# Reshaping a minibinder against a copper amine oxidase N-terminal domain-containing protein

A lone tryptophan lies on a strand of this binding site, amid a mix of greasy, polar and acidic residues. The target was a copper amine oxidase N-terminal domain-containing protein from Bacillota, possibly a single domain of it, and the binder was a helical protein of 93 residues.

Target sequence: MSASTLPTFIPINQSKDIVIFIDGELQIFKKAPVEINGRTLVPLRAIFEALGARVDWDEATQTVTAMKDGTTIKLTIGSKVAYKNGKKLNLDVPAQLFNGDTTMVPIRFVSEALGAKVAWDGYSNAVIISND

Starting binder: QDEDDEDNLSEEEYEEVKEYFLKKLGEEADKYIKKGYSLNQVIRALYAFAFRIKLKWKKNKGSLEVNGKTFKMSKRSLERLRYEMYERTNQLQ

Here is the predicted structure of the unmutated complex.
């Protein structure tokens, strides 16, 4: 192989599966991440808890309340509107029920709402989340 | 300044940086192996580690800390380093 030429292939990532890292630790979810309209969605409870939030569910209103360090996030399933400490935030892709059994949410929205930074690496299909 | 591809490192300096990060890559691999991750999971983690080096380089305005020293690196030298980390990772397959 020419020492001056970077490889143009992605031989390492032999699938389009998305992987998630939080502070350098690989996150394994019961339901695999999916991409919808350019957004990576992950299981809602799993990502909030992985970021250190407590999650409460209200079945009657279909609303999730997540709490961490004085921050409260409220999400209603199917809505493109969420609330952070009572202030309105917009989602490009709503939290939604996937395959009838798992609520999925945009990982960037959740991570940034809780103060983390998010980066995407297209070569490894990895979402890198850091709380630093 | 994204088009600055002049190499600021001597070959000796580059080799010092490379040796340091290839050692760190091996330590990262050992961490995940001890946690019981599959080979595929370890490989994906090591590719992500190489990407995190690029993020650190950007955060530090084009520099990396190696053995207590700061090395200013061109984008070309950084990508050369990351390519060598990918090659080392591929040897695990």
């Amino acid at each position: 192989m020419s020492a001056s030429t970077l490889p143009t292939f992605i031989p390492i990532n032999q699938s389009k599966d998305i992987v998630i890292f939080i502070d350098g630790e690989l996150q394994i979810f019961k339901k695999a991440p999916v991409e919808i309209n350019g957004r990576t969605l992950v299981p809602l409870r799993a990502i909030f808890e992985a970021l250190g939030a407590r999650v409460d569910w209200d079945e009657a209103t279909q609303t999730v309340t997540a709490m961490k360090d004085g921050t409260t996030i409220k999400l209603t399933i199917g809505s493109k509107v969420a609330y952070k400490n009572g202030k309105k935030l917009n989602l490009d892709v709503p939290a939604q029920l996937f395959n009838g059994d798992t609520t999925m949410v945009p990982i960037r929205f959740v991570s940034e709402a809780l103060g983390a930074k998010v980066a995407w690496d297209g070569y490894s299909n990895a979402v890198i989340i850091s709380n630093d | 300044q994204d088009e600055d591809d002049e190499d600021n490192l001597s070959e000796e300096e580059y080799e010092e940086v490379k040796e340091y990060f290839l050692k760190k890559l091996g330590e990262e691999a050992d961490k995940y192996i001890k946690k019981g991750y599959s080979l595929n999971q370890v490989i994906r983690a090591l590719y992500a580690f190489a990407f995190r080096i690029k993020l650190k380089w950007k955060k530090n305005k084009g520099s990396l800390e190696v053995n207590g020293k700061t090395f200013k690196m061109s984008k070309r030298s950084l990508e050369r380093l990351r390519y060598e980390m990918y090659e080392r990772t591929n040897q695990l397959q």

All structures and binding effects here were computed, not measured. Each round made substitutions in the best design so far, called the reference, and was compared with it. Residues belong to the binder unless assigned to the target.

## Round 1

Arg44 to Gln altered a helix 2 residue that lay against target Asn13 and Val19 and hydrogen-bonded to the backbone of target Asp17 and Ser124. For this substitution, predicted binding was about steady, and the reference stayed.

Glutamine lost the packing but kept the backbone bonds. Its amide can donate hydrogen bonds as arginine does, which probably sufficed in this design.

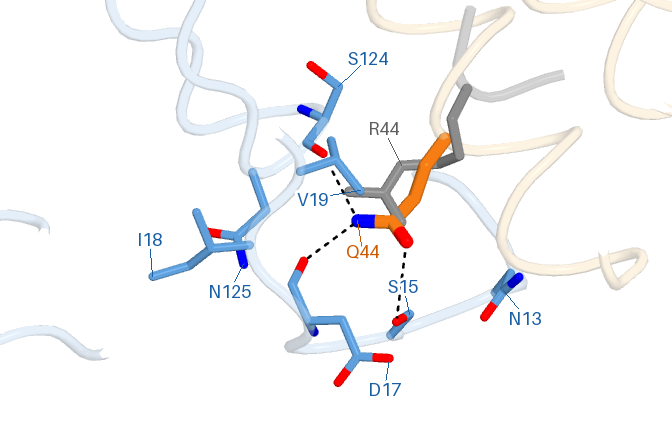
Arg44 to Gln near target Asn13, Asp17, Val19 and Ser124, with the old side chain gray, the new one orange and target residues blue. Throughout, dashed lines are the polar contacts of just the one model drawn; the text counts only contacts that most of the models share.

## Round 2

Lys31 to Arg and Lys35 to Glu changed helix 1 residues salt-bridged to target Glu25. In helix 2, Tyr47 to Trp changed a contact with target Ile12, and Lys59 to Met a salt bridge to target Asp132. Seemingly, this variant's predicted affinity was far lower than the reference's.

No reliable complex emerged. Removing positive charges opposite acidic residues may have hurt, as may tryptophan's bulk.

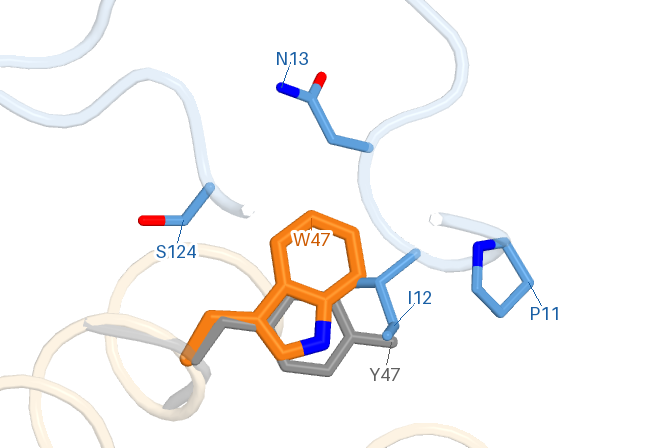
Tyr47 to Trp beside target Pro11, Ile12, Asn13 and Ser124.

## Round 3

Glu79 to Tyr replaced a helix 3 residue with no lasting target contact. The modeled substitution appeared to impair binding and was dropped.

The variant's placement on the target was uncertain, so contacts could not explain the loss.

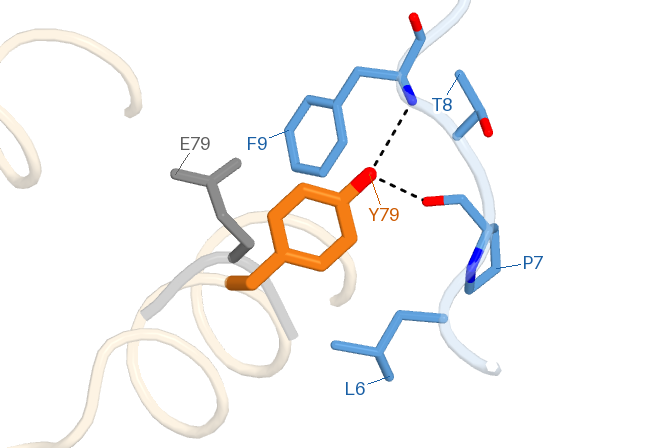
Glu79 to Tyr near target Leu6, Pro7, Thr8 and Phe9.

## Round 4

Gln41 to Leu changed a helix 2 residue resting on target Leu26. Provided leucine was present, the binder's hold was predicted to tighten greatly, and this variant became the reference.

Leu41 only grazed target Val19 and Ile28. Meanwhile, Tyr37 reached target Ile28 and Arg52 reached target Phe21, though some contacts disappeared, including the Lys35 salt bridge. A nonpolar side chain probably suited this greasy patch better than an amide, which is costly to strip of water.

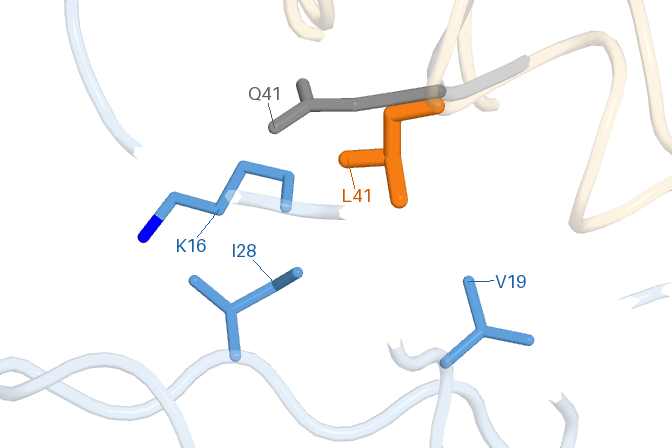
Gln41 to Leu near target Lys16, Val19 and Ile28.

## Round 5

Tyr32 to Phe changed a helix 1 residue lying on target Leu26. Arg52 to Lys changed a helix 2 residue that packed against target Phe21, Gly24 and Ile128 and bonded to that glycine's backbone. For this pair, computed binding was much lower, so the reference stood.

The binder shifted, and both new side chains merely brushed the target around its Gly24. Although conservative, the substitutions removed a hydroxyl and a broad, flat guanidinium group, either of which may have helped seat the binder.

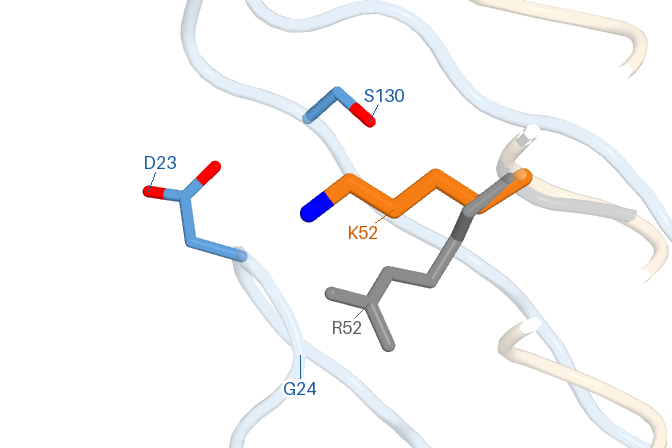
Arg52 to Lys near target Asp23, Gly24 and Ser130.

## Round 6

Arg52 to Leu revisited that position, while Lys59 to Pro replaced the helix 2 partner of target Asp132. The variant's predicted affinity fell far below the reference's.

Leu52 still touched target Phe21 and Ile128 but could not make the hydrogen bond, and Pro59 made no stable contact. The binder moved, and Phe51 left target Ala119 and Trp120. Lost polar contacts or proline's tendency to disrupt helices could have been responsible.

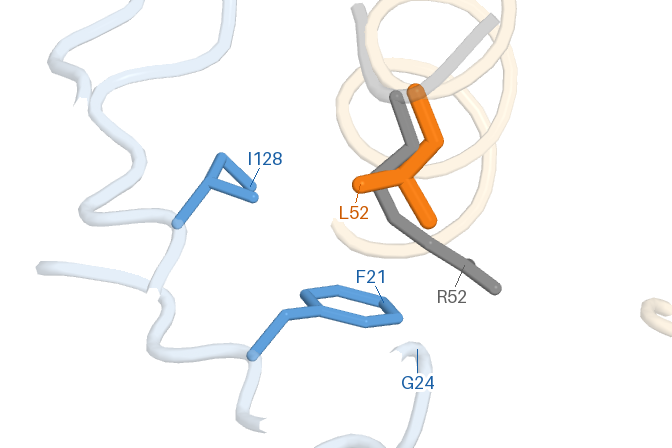
Arg52 to Leu beside target Phe21, Gly24 and Ile128.

## Round 7

Ile33 to Phe changed a helix 1 residue without steady target contact, and Ala48 to Leu enlarged a helix 2 residue lying against target Phe21. Modeled together, they appeared to impair binding severely and were discarded.

No dependable arrangement was found. Leucine may have crowded a spot where alanine let the helix approach closely, though Phe33 could also have disturbed the binder's fold.

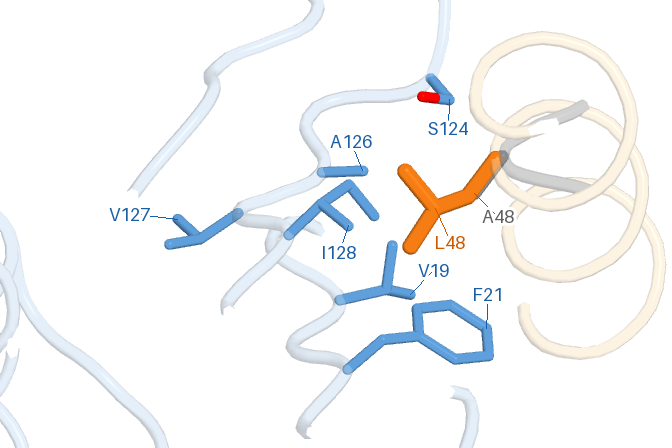
Ala48 to Leu near target Val19, Phe21 and Ile128.

## Round 8

Ile33 to Met in helix 1, Ile53 to Val and Lys54 to Leu in helix 2, and Glu87 to Lys in helix 3 all replaced residues lacking steady target contact. With these present, the hold was predicted to tighten, and all were carried into a new reference.

The binder settled differently, but among the new residues only Lys87 reached the target, skimming its Phe9. Direct contacts did not explain the gain; altered packing within the binder was one possibility.

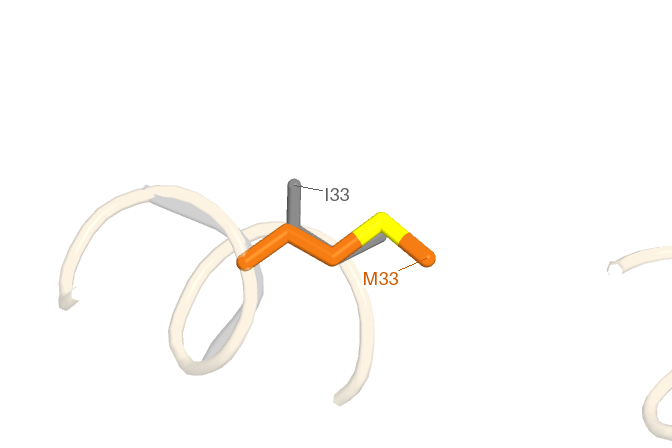
Ile33 to Met, with no target residue close enough to draw.

## Round 9

Lys23 to Glu in helix 1 and Val42 to Thr in helix 2 likewise changed residues with no persistent target contact. For this pair, predicted binding was higher, and the variant took over as the reference.

Neither new residue engaged the target. Elsewhere, Tyr32 bonded to the backbone of target Leu26, Ile43 met target Ile12 and Arg44 met target Asn13, while Arg52 left target Phe21 and Leu55 left target Ile128. The benefit was presumably indirect and could not be assigned to either substitution.

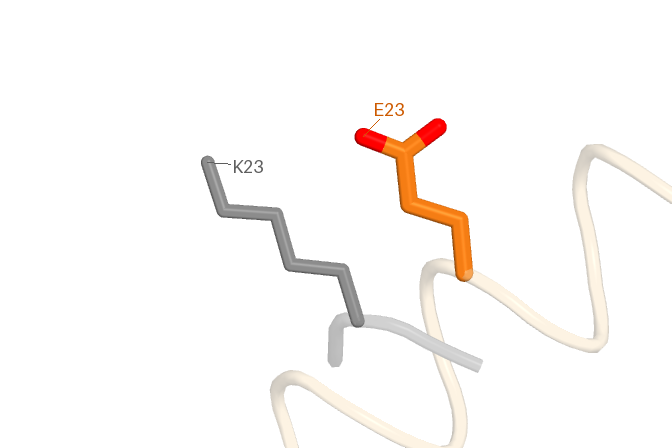
Lys23 to Glu, with no target residue near enough to show.

## Round 10

Helix 2 received Leu41 to Met, Ala45 to Arg, Tyr47 to Phe and Arg52 to Tyr. Leu41, Ala45 and Arg52 had touched target Leu26, Phe21 and Ile128, respectively. Tyr47 had spread across target Phe9, Pro11, Asn13, Tyr123 and Ser124 and bonded to the backbone of target Ile12. Seemingly, the variant's computed affinity was far lower, leaving the reference unchanged.

Met41 added target Val19, and Arg45 and Tyr52 made backbone bonds around target Gly24. Phe47, however, kept only target Tyr123 and Ser124. The new contacts evidently did not compensate for what was disturbed, possibly the anchoring by Tyr47's hydroxyl.

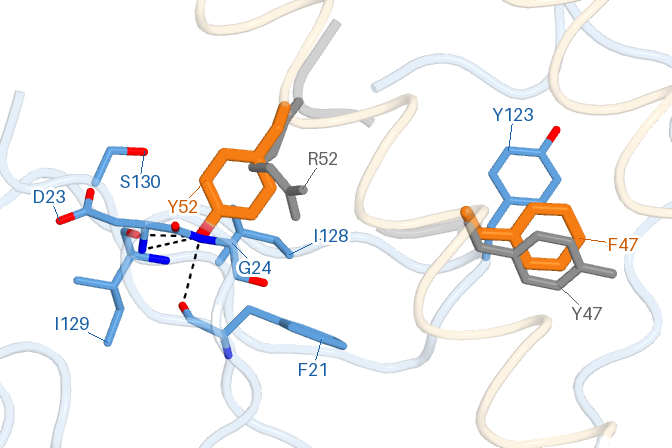
Tyr47 to Phe and Arg52 to Tyr, with target Phe21, Gly24, Tyr123 and Ile128.

## Round 11

Arg44 to Phe and Arg52 to Phe put rings on helix 2. Arg52 had rested on target Ile128, and Arg44 by now had a salt bridge to target Asp17 alongside its backbone bonds. In the model, the pair appeared to weaken binding sharply and was not kept.

The complex could not be placed with confidence. Phenylalanine offers neither charge nor hydrogen-bond donors, a likely mismatch for the polar surroundings of position 44.

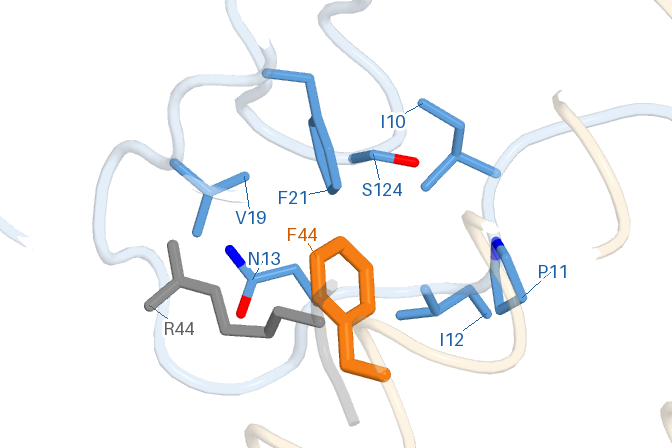
Arg44 to Phe near target Ile12, Asn13, Val19 and Ser124.

## Round 12

Arg44 to Gln returned, joined by Arg80 to Lys, which changed a helix 3 contact with target Ala3. Provided both were present, the hold was expected to loosen, so the reference remained.

Gln44 kept the backbone bonds and touched target Val19 but lacked the salt bridge, while Lys80 scarcely reached target Leu6. Glutamine had been tolerated in round 1, before that bridge appeared. The charge may have become useful since, or Lys80 may have caused the decline.

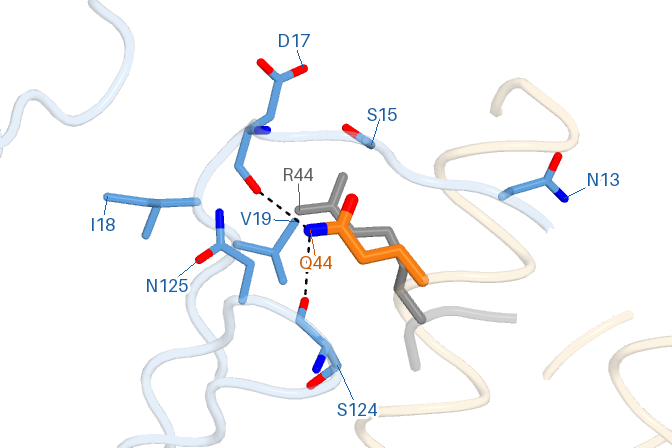
Arg44 to Gln beside target Asn13, Asp17, Val19 and Ser124.

## Round 13

In helix 2, Ile43 to Asp changed a contact with target Ile12, and Phe51 to Ser replaced a ring covering target Ala119, Trp120, Asp121 and Ile128. For these substitutions, predicted binding was far lower, and neither was retained.

No trustworthy complex resulted. Both put small polar groups where hydrophobic side chains had packed, probably giving up buried nonpolar surface.

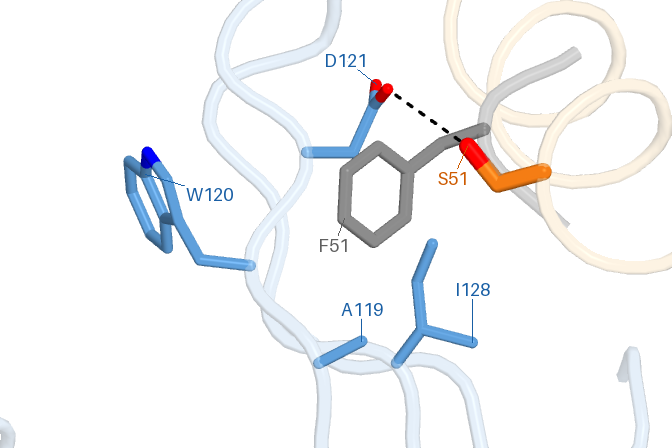
Phe51 to Ser opposite target Ala119, Trp120, Asp121 and Ile128.

## Round 14

Arg44 to Leu and Phe51 to His revisited the helix 2 contacts with target Asp17 and Trp120. They came with Tyr37 to Phe, in a loop touching target Leu26, and Tyr86 to Val, where helix 3 met target Phe9 and Tyr123. Against the reference, this variant's predicted affinity was much lower.

Its position on the target was unresolved. Leucine could not supply arginine's hydrogen bonds, histidine was more polar than phenylalanine, and valine had less reach than tyrosine; any might have contributed.

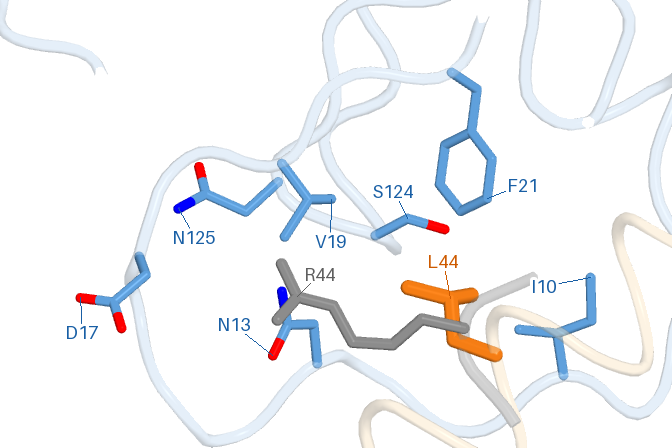
Arg44 to Leu near target Asn13, Asp17, Val19 and Ser124.

## Round 15

Tyr32 to Arg replaced a residue bonded to the backbone of target Gly24 and Leu26. Ala48 to Thr, Phe51 to Val and Tyr86 to Val changed contacts with target Phe21, Trp120 and Tyr123, respectively. The modeled combination appeared to impair binding heavily and was set aside.

Again, no binding arrangement was convincing. Besides removing aromatic rings, the substitutions introduced threonine and valine, whose branching tends to destabilize helices.

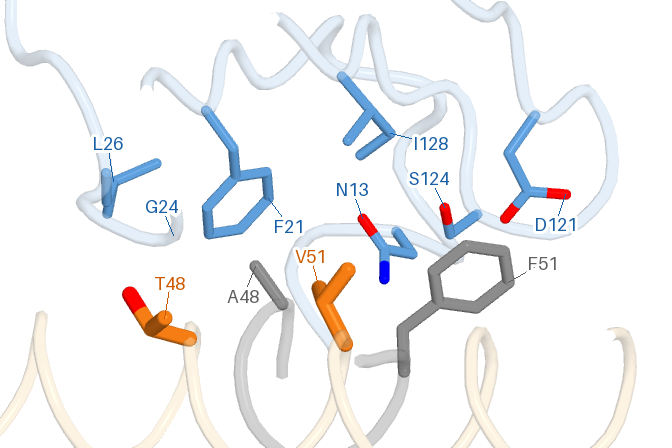
Phe51 to Val and Ala48 to Thr, with target Phe21, Asp121 and Ile128.

## Round 16

Phe51 to Asn alone replaced the ring over target Ala119, Trp120, Asp121 and Ile128. With asparagine present, the hold was predicted to loosen, and the reference was kept.

Asn51 hydrogen-bonded to target Asp121 and still touched target Ile128, but lost target Ala119 and Trp120. The new bond apparently could not replace broad nonpolar packing, consistent with the declines whenever serine, histidine or valine stood here.

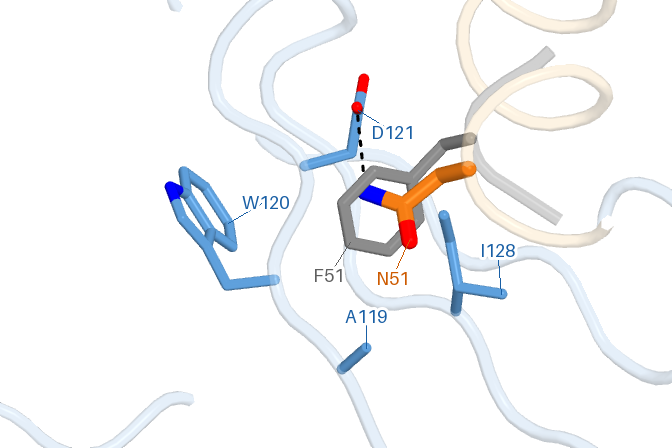
Phe51 to Asn beside target Ala119, Trp120, Asp121 and Ile128.

## The resulting design

The best design came from round 9, with a confidently modeled interface and far better predicted binding than the start. It carried Lys23 to Glu, Ile33 to Met, Gln41 to Leu, Val42 to Thr, Ile53 to Val, Lys54 to Leu and Glu87 to Lys.

Final binder: QDEDDEDNLSEEEYEEVKEYFLEKLGEEADKYMKKGYSLNLTIRALYAFAFRVLLKWKKNKGSLEVNGKTFKMSKRSLERLRYEMYKRTNQLQ

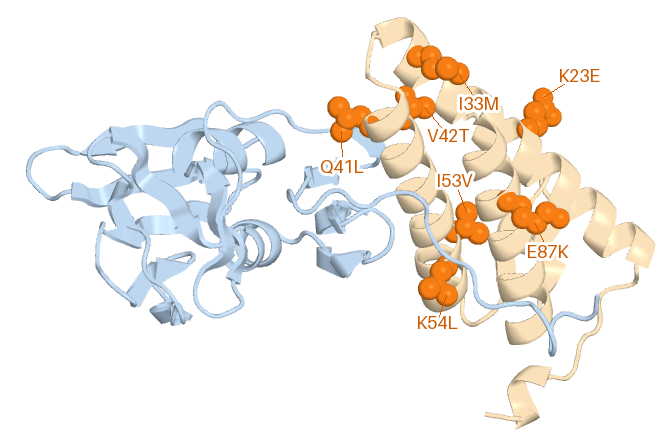
The final complex, with the target pale blue, the binder pale orange and side chains that differ from the start as orange spheres.

## What this target wants from a binder

The predictions favored hydrophobic side chains on helix 2 facing the target's strands. The clearest evidence, from single substitutions, supported leucine at 41, near target Leu26, and phenylalanine at 51, over target Trp120 and Ile128. Position 44 suited a hydrogen-bond donor for the backbone of target Asp17 and Ser124, with arginine also offering a salt bridge.

More tentatively, since these positions changed only in combinations, the predictions favored small alanines at 45 and 48 against target Phe21, tyrosines at 32 and 47 for both packing and backbone bonds, and Tyr86 against target Phe9 and Tyr123. The same caution applied to Ile43 beside target Ile12, Arg52 beside target Ile128, and the lysines at 31 and 59 near target Glu25 and Asp132.

Designs were predicted to fare worse when they shrank the ring at 51, placed nonpolar residues at 44, enlarged Ala48 or put proline in helix 2. Some gains came from residues with little or no target contact, so the predictions also favored exploring beyond the interface while preserving its anchors.